Researcher: The target is plant 50S ribosomal protein L18: MVIPPPVRAPRVTQFLKPYVLKMHFTNQYVNAQVTHSPTATVASAASSQEKALRSTMENTRDVAAAAKIGKILGERLLLKDIPAVTVFLNRNQKYHGKVKAVIDSLREVGIKII

The starting binder is this nanobody, numbered sequentially rather than by an antibody scheme: QVQLQESGGGLVQAGGSLRLSCAASGRIGDRMTLAWFRQTPGKEREFVAAINIQIDSDLYADSVKGRLTISRGNAKNTVSLQMNVLKPDDTAVYYCAAIFFEDDRIEVYWGQGTQVTVSS

In silico complex, binder last:
């Protein structure tokens, strides 16, 4: 019965930033990246595989590593003037453990998460 | 498809409270954000509040911060907007929206809207 009002994609994205957090955890490493959704390009990323970061970590795959990667990614995002990201967790990800560590560390750095 | 049903609108005096509810049905996944928008005649629809249930995160427009609270409802796939200390400027049609990110695209489904009228 009710006809949905017309809403253009730009108005919806006024509060949902076009940057989407993606996280990948392997048996050895923590990887997090932020993509610019409209262009399908990587805006920033951080990984415990990075040589400079790996040498500063005792463990590259645990919750502490995930927290550090989240902090580093957040700092990199702020340097690029990206103050907010949107999170859509995959089917196999839940908000606990390493996933939570990355997201919470982004928040602590000052990145707005929605 | 996702279908949204709003309820709880009505007439209230300034300073009063209302609780809006939005029930979602259909292909409900963990990968969505639920939001409230509002629209007055002759103006563009504006953001009010959003909640990401996967990560227990919420966001508010500056104009409503501290007065309106978005939360997960008691019923499955329901969100609520508790509206306190209402002002005449809050008069609008309030729409629930489900926002998905799929295949690098943002898709939005809208409810029919519920009228909130705040009298002086």
């Amino acid at each position: 019965m009710v006809i949905p009002p017309p809403v253009r994609a730009p108005r919806v994205t006024q509060f949902l930033k076009p940057y989407v957090l993606k996280m990948h955890f392997t048996n050895q490493y923590v990887n997090a990246q932020v993509t610019h959704s409209p262009t399908a390009t990587v805006a920033s990323a951080a990984s415990s595989q990075e040589k400079a970061l790996r040498s500063t970590m005792e463990n590259t795959r645990d919750v502490a590593a995930a927290a550090k990667i989240g902090k580093i990614l957040g700092e990199r995002l702020l340097l690029k003037d990206i103050p907010a990201v949107t999170v859509f967790l995959n089917r196999n990800q839940k908000y606990h453990g390493k996933v939570k560590a990355v997201i919470d560390s982004l928040r602590e750095v000052g990145i707005k998460i929605i | 498809q996702v279908q949204l049903q709003e309820s709880g609108g009505g007439l209230v005096q300034a300073g009063g409270s209302l609780r809006l509810s939005c029930a979602a049905s259909g292909r409900i996944g963990d990968r969505m954000t639920l939001a409230w928008f509002r629209q007055t005649p002759g103006k563009e629809r504006e953001f009010v509040a959003a909640i990401n249930i996967q990560i227990d995160s919420d966001l508010y427009a500056d104009s409503v911060k501290g007065r309106l609270t978005i939360s997960r409802g008691n019923a499955k796939n329901t969100v609520s907007l508790q509206m306190n200390v209402l002002k005449p400027d809050d008069t609008a049609v309030y729409y629930c929206a489900a926002i998905f990110f799929e295949d690098d695209r943002i898709e939005v489904y809208w409810g029919q809207g519920t009228q909130v009228t705040v009298s002086s």

How does it sit?

Modeller: Every structure and binding outcome here is a computed prediction, not a measurement. The binder's CDR2 hydrogen-bonds to the target backbone at Val87, Leu89 and Ile113. CDR3 covers hydrophobic target residues including Leu16, Val20 and Phe88, while the framework rests against target Phe15.

Researcher: In CDR2, Gln54 hydrogen-bonds to the backbone of target Leu89, and Ser57 to that of Ile113. Does Gln54→Val/Ser57→Phe strengthen or weaken the complex?

Modeller: It is predicted to weaken it, so the start remains the working design. Phe57 lies against target Ile113 and Ile114, but Val54 only grazes target Tyr95. The binder shifts, losing those hydrogen bonds and one from its Asn52, which the new packing probably cannot repay.

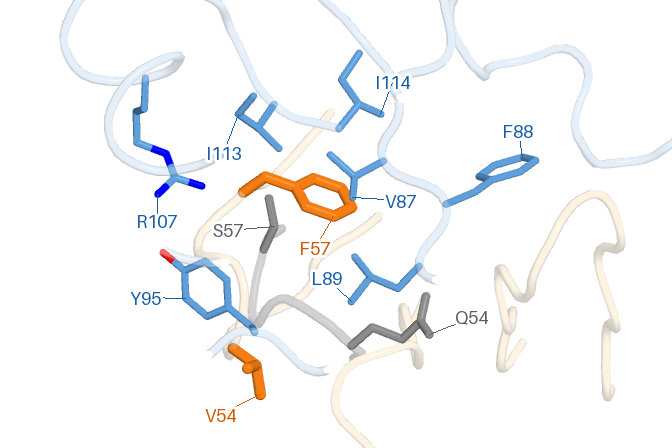
Gln54→Val/Ser57→Phe near target Leu89, Tyr95 and Ile113, with old side chains gray, new ones orange and target residues blue. These views use one predicted model apiece and draw its polar contacts as dashes; the text follows the consensus of the predictions, so the two can differ.

Researcher: Would Asp30→Gly/Ser57→Ile hurt the binder's grip? Asp30 in CDR1 has no stable contact, and Ser57 has that backbone bond.

Modeller: No, it should improve it, and both edits enter the working design. In a shifted pose, Ile57 nestles against target Tyr95, Arg107 and Ile113. A branched hydrocarbon plausibly suits their nonpolar surfaces, though Gly30 may contribute without touching the target.

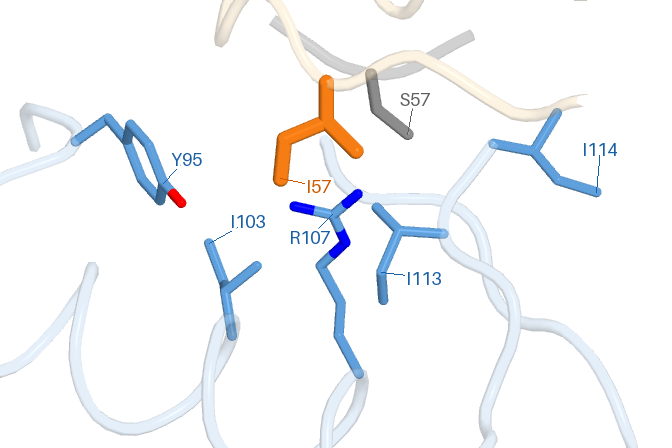
Ser57→Ile beside target Tyr95, Arg107 and Ile113.

Researcher: With Ile57 in that patch, would Ile57→Tyr hurt how the binder sticks?

Modeller: Yes, it's predicted to hurt badly, so Ile57 stays. The tyrosine hydrogen-bonds to the target's Tyr95 and Asp104, but the pose moves and CDR3 loses some packing. The ring may be too bulky to fit without displacing the binder.

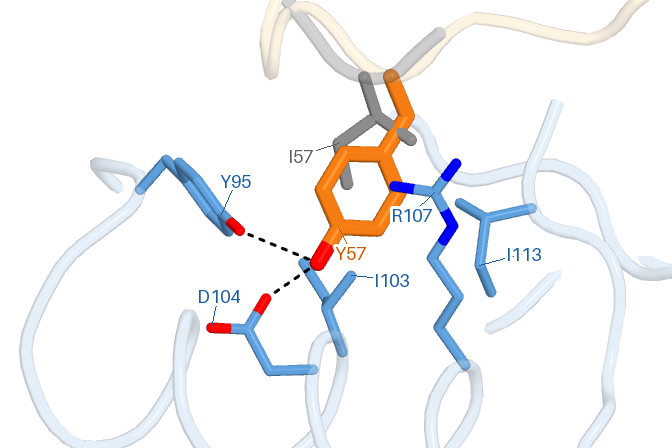
Ile57→Tyr among target Tyr95, Asp104 and Arg107.

Researcher: Ile28 in CDR1 has no lasting contact, and Val108 in CDR3 just brushes target Thr13. Would I regret ordering Ile28→Thr/Val108→Tyr?

Modeller: Not really; predicted binding is about the same, and neither edit is kept. Thr28 stays unengaged, while Tyr108 meets target Val12. Binder Phe37 loses that same partner, so this may simply be a trade.

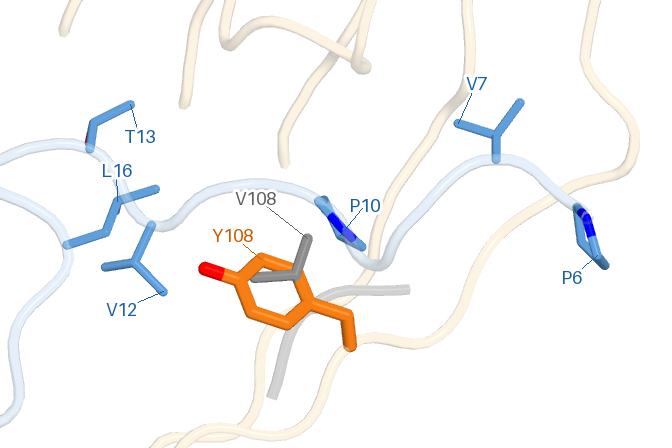
Val108→Tyr near target Val12 and Thr13.

Researcher: Ile55 in CDR2 sits against target Val87, Leu89 and Tyr95, while Tyr109 in CDR3 has no regular partner. Is binding impaired by Ile55→Glu/Tyr109→Met?

Modeller: Yes, severely in the prediction, and the pair is dropped. No reliable pose emerges. Putting a charge into a hydrophobic patch is the likely cost, although this step doesn't separate the edits.

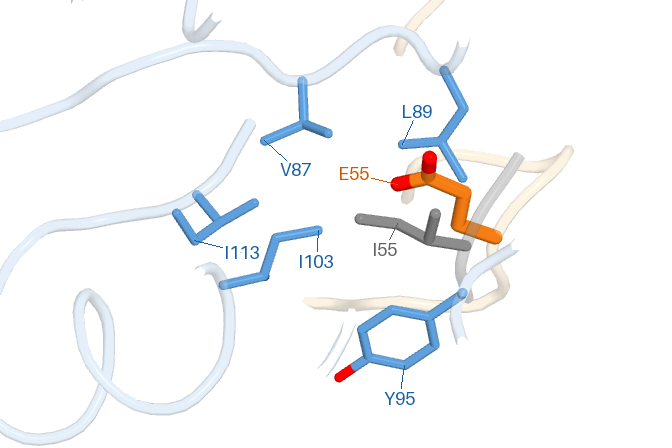
Ile55→Glu laid onto the earlier pose, near target Val87, Leu89 and Tyr95.

Researcher: Asn52 in CDR2 hydrogen-bonds to the backbone of target Val87 and Ile114. Does Asn52→Leu strengthen or weaken the complex?

Modeller: It greatly weakens the modelled complex, leaving the binder's placement uncertain, so Asn52 stays. Leucine is similar in size but lacks the amide, suggesting that the hydrogen bonds are what matter.

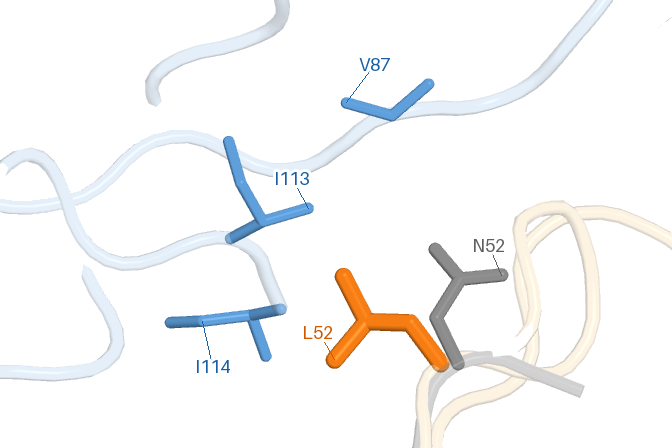
Asn52→Leu laid onto the earlier pose, beside target Val87 and Ile114.

Researcher: Asp103 in CDR3 hydrogen-bonds through its backbone to target Ser37. Would Asp103→Val loosen the grip?

Modeller: No, binding should hold steady, though the edit isn't adopted. Valine makes the same backbone bond, which probably explains the tolerance.

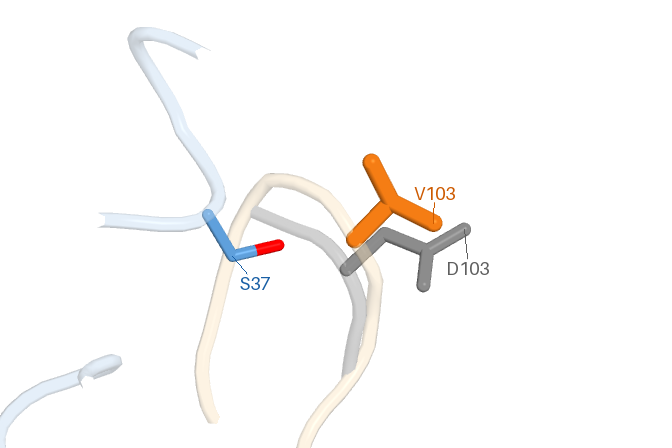
Asp103→Val beside target Ser37.

Researcher: Ile99 in CDR3 leans on target Leu16. Would Ile99→Leu make the binder stick less well?

Modeller: No, it should actually help, and it joins the working design. Leu99 still touches target Leu16, while binder Phe101 gains target Val20 and binder Asp104 forms a salt bridge with target Lys22. Some other contacts go, but the different branching may let the loop settle better.

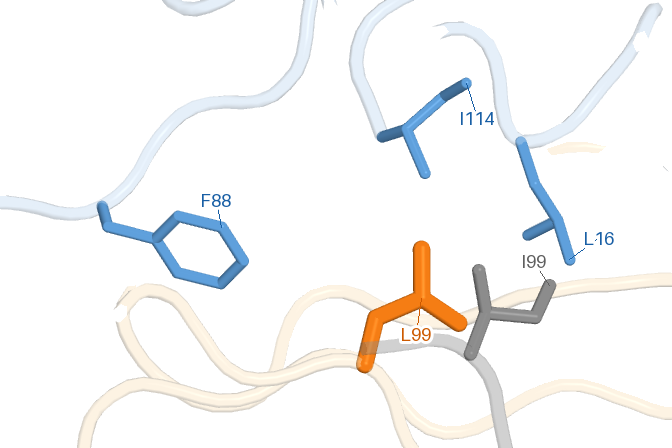
Ile99→Leu near target Leu16, Phe88 and Ile114.

Researcher: Arg105 in CDR3 only skims target Ser37. Is Arg105→Ser an order I'd regret?

Modeller: Probably; predicted binding gets much worse, so Arg105 stays. Serine finds no stable partner, the pose changes, and binder Thr33, Ile55 and Phe101 each lose a packing contact. The arginine's own faint contact doesn't explain so large an effect.

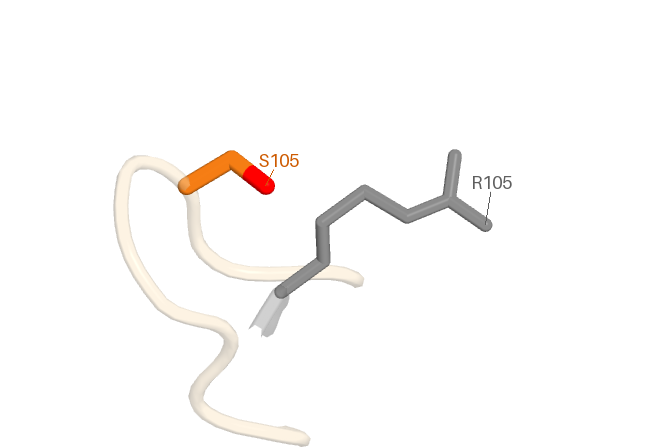
Arg105→Ser, with the old binder laid onto the new pose and no target residue close enough to draw.

Researcher: Gln54 now touches target Phe88 and Leu89, still bonding to the latter's backbone. Does Gln54→Leu impair binding?

Modeller: Yes, it's expected to, and Gln54 is retained. Leucine still meets target Leu89 but cannot make the hydrogen bond, and as the pose shifts, binder Asn52 loses its bond to target Val87. The glutamine's amide seems to help align CDR2.

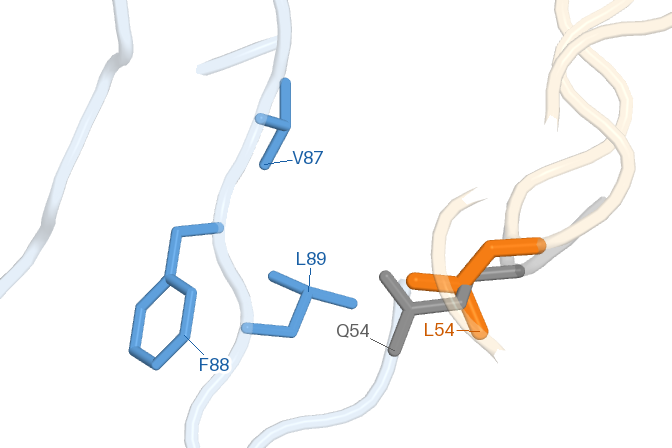
Gln54→Leu beside target Val87, Phe88 and Leu89.

Researcher: In CDR1, Arg31 bonds to the backbone of target Leu89, and Met32 grazes target Phe88. Asp56 in CDR2 has no stable partner, and Phe101 in CDR3 covers target Val20 and Phe88. Does Arg31→Ile/Met32→Ala/Asp56→Gly/Phe101→Tyr strengthen or weaken the complex?

Modeller: It strengthens the predicted complex, and all four enter the working design. Ala32 rests on target Phe88, Ile31 brushes it, Gly56 stays free, and Tyr101 keeps the old ring's partners. The pose shifts, and framework Glu44 gains a salt bridge to target Arg11. Smaller side chains may allow better seating, but no single edit can take the credit.

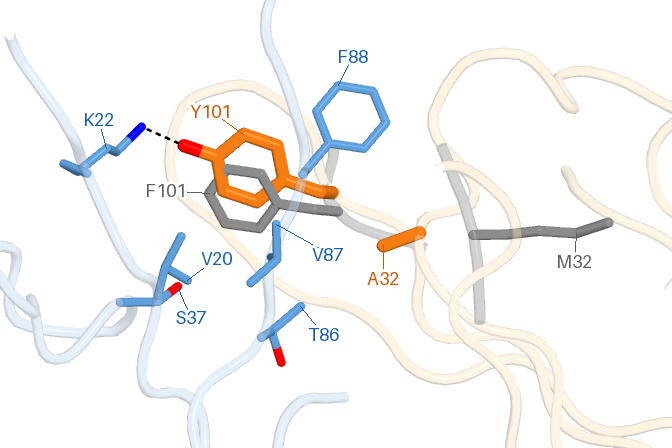
Met32→Ala/Phe101→Tyr near target Val20 and Phe88.

Researcher: The binder's Asp104 in CDR3 pairs with target Lys22. Would Asp104→Gly hurt the grip?

Modeller: No, computed binding barely moves, and the working design keeps its aspartate. Glycine gives up the salt bridge but makes a backbone hydrogen bond to target Ser37, so the charge pair looks dispensable.

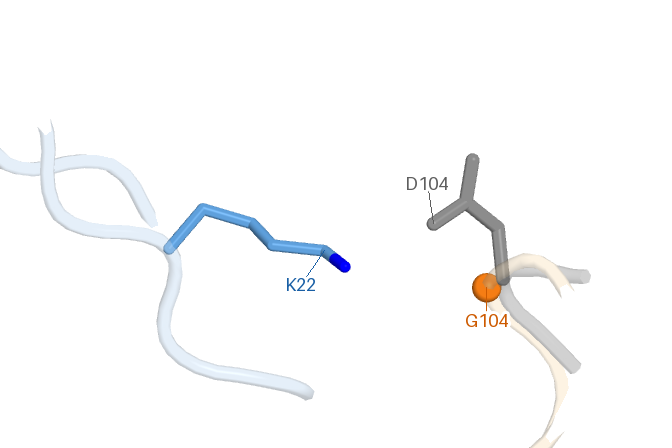
Asp104→Gly beside target Lys22.

Researcher: Binder Gly56 is unengaged, and Tyr101 lies on target Val20 and Phe88. Would Gly56→Asp/Tyr101→Glu hurt how it sticks?

Modeller: Yes, it's predicted to hurt, so neither is kept. Glu101 reaches target Phe88 but not Val20, and the salt bridge to target Arg11 disappears. A carboxylate probably covers this nonpolar surface less well than a ring, though restoring Asp56 could also matter.

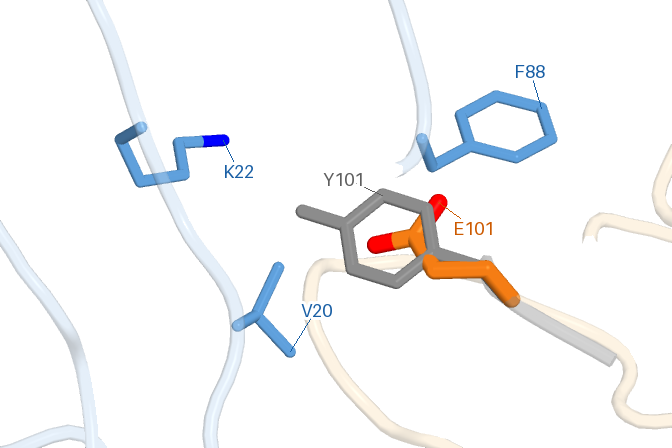
Tyr101→Glu near target Val20, Lys22 and Phe88.

Researcher: Gly30 in CDR1 lightly touches target Phe88. Would I regret ordering Gly30→Ile?

Modeller: Probably; modelled binding gets worse, so Gly30 stays. Isoleucine makes the same glancing contact, leaving no clear explanation at the interface. The loop may need glycine's backbone freedom.

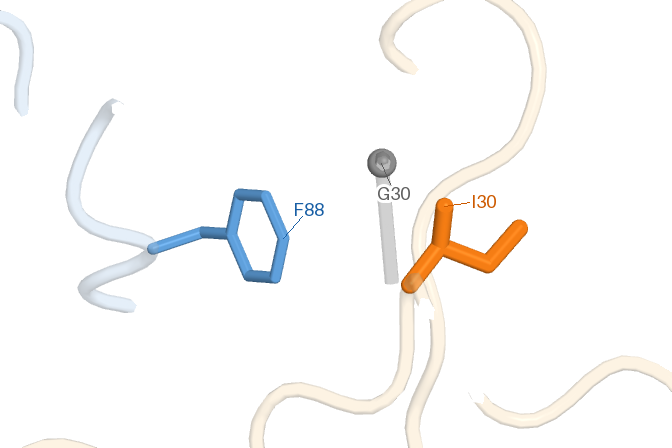
Gly30→Ile beside target Phe88.

Researcher: Thr33 in CDR1 rests against target Ile114 and hydrogen-bonds to its backbone. Is binding impaired by Thr33→Ile?

Modeller: Yes, it's predicted to be, and Thr33 remains. Isoleucine instead meets target Phe15 and Phe88 in an altered pose. Losing the hydroxyl probably releases an anchor that the new packing doesn't replace.

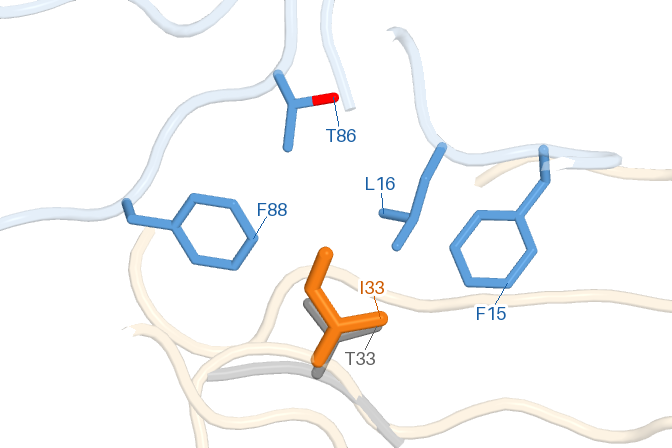
Thr33→Ile near target Phe15 and Phe88, with the old binder laid onto the new pose.

Researcher: Binder Gly30 still grazes target Phe88, and Asn52 bonds to target Val87 and Ile114. Is the complex stronger or weaker with Gly30→Phe/Asn52→Leu?

Modeller: Far weaker in the prediction, with no trustworthy pose, so both are discarded. Asn52→Leu does similar damage alone and could account for this; the effect of Phe30 is unresolved.

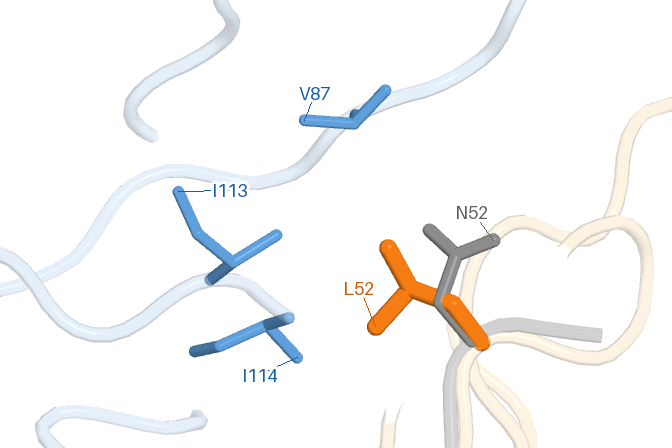
Asn52→Leu from the paired edit, laid onto the earlier pose near target Val87 and Ile114.

Researcher: In CDR2, Ile57 contacts target Arg107 and Ile113, and Leu59 contacts target Lys112. Would Ile57→Val/Leu59→Phe hurt the grip?

Modeller: Yes, it should weaken binding, so the working design stands. Val57 keeps the same partners, Phe59 turns to target Phe15 and Ile114, and binder Ile55 loses target Val87. Either the smaller valine or the bulkier ring could be disturbing the fit.

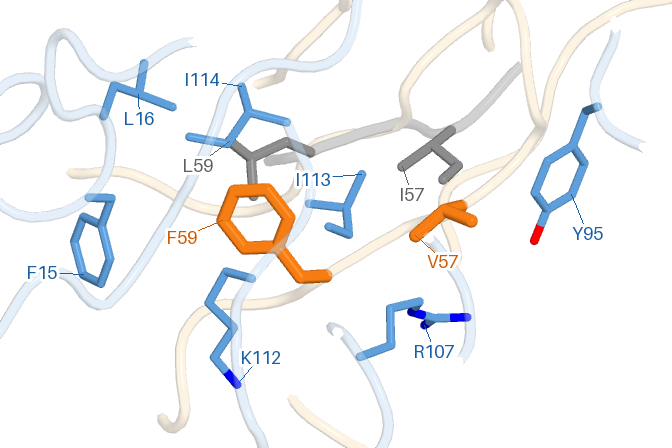
Ile57→Val/Leu59→Phe among target Phe15, Arg107, Lys112, Ile113 and Ile114.

Researcher: Which design comes out best overall?

Modeller: The one carrying Asp30→Gly/Arg31→Ile/Met32→Ala/Asp56→Gly/Ser57→Ile/Ile99→Leu/Phe101→Tyr. It is predicted to bind far better than the start, with a confidently modelled interface.

Its sequence is: QVQLQESGGGLVQAGGSLRLSCAASGRIGGIATLAWFRQTPGKEREFVAAINIQIGIDLYADSVKGRLTISRGNAKNTVSLQMNVLKPDDTAVYYCAALFYEDDRIEVYWGQGTQVTVSS

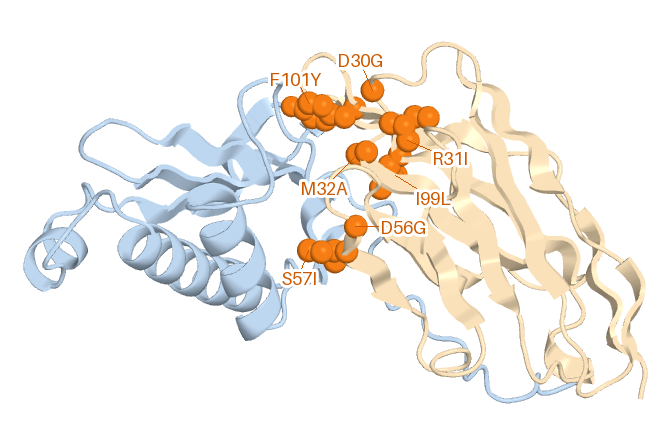
The whole final complex, with the target pale blue, the binder pale orange and side chains that differ from the start as orange spheres.

Researcher: So what does this target want from a binder?

Modeller: The predictions favor polar side chains that hydrogen-bond to the target backbone at Val87, Leu89 and Ile114: the binder's Asn52 above all, along with Thr33 and Gln54. Around these they favor hydrophobic packing, with binder Ile55 and Ile57 on the surface around target Tyr95 and Ile113, leucine at 99, and an aromatic ring at 101 over target Val20 and Phe88. Small residues at binder positions 30, 32 and 56 accompany the gains, though those gains come from combined edits.

They argue against making the polar anchors hydrophobic, placing a large ring at 57 or swapping Arg105 for serine, and probably against a negative charge at 55 or 101. Binder positions 103 and 104 look more forgiving.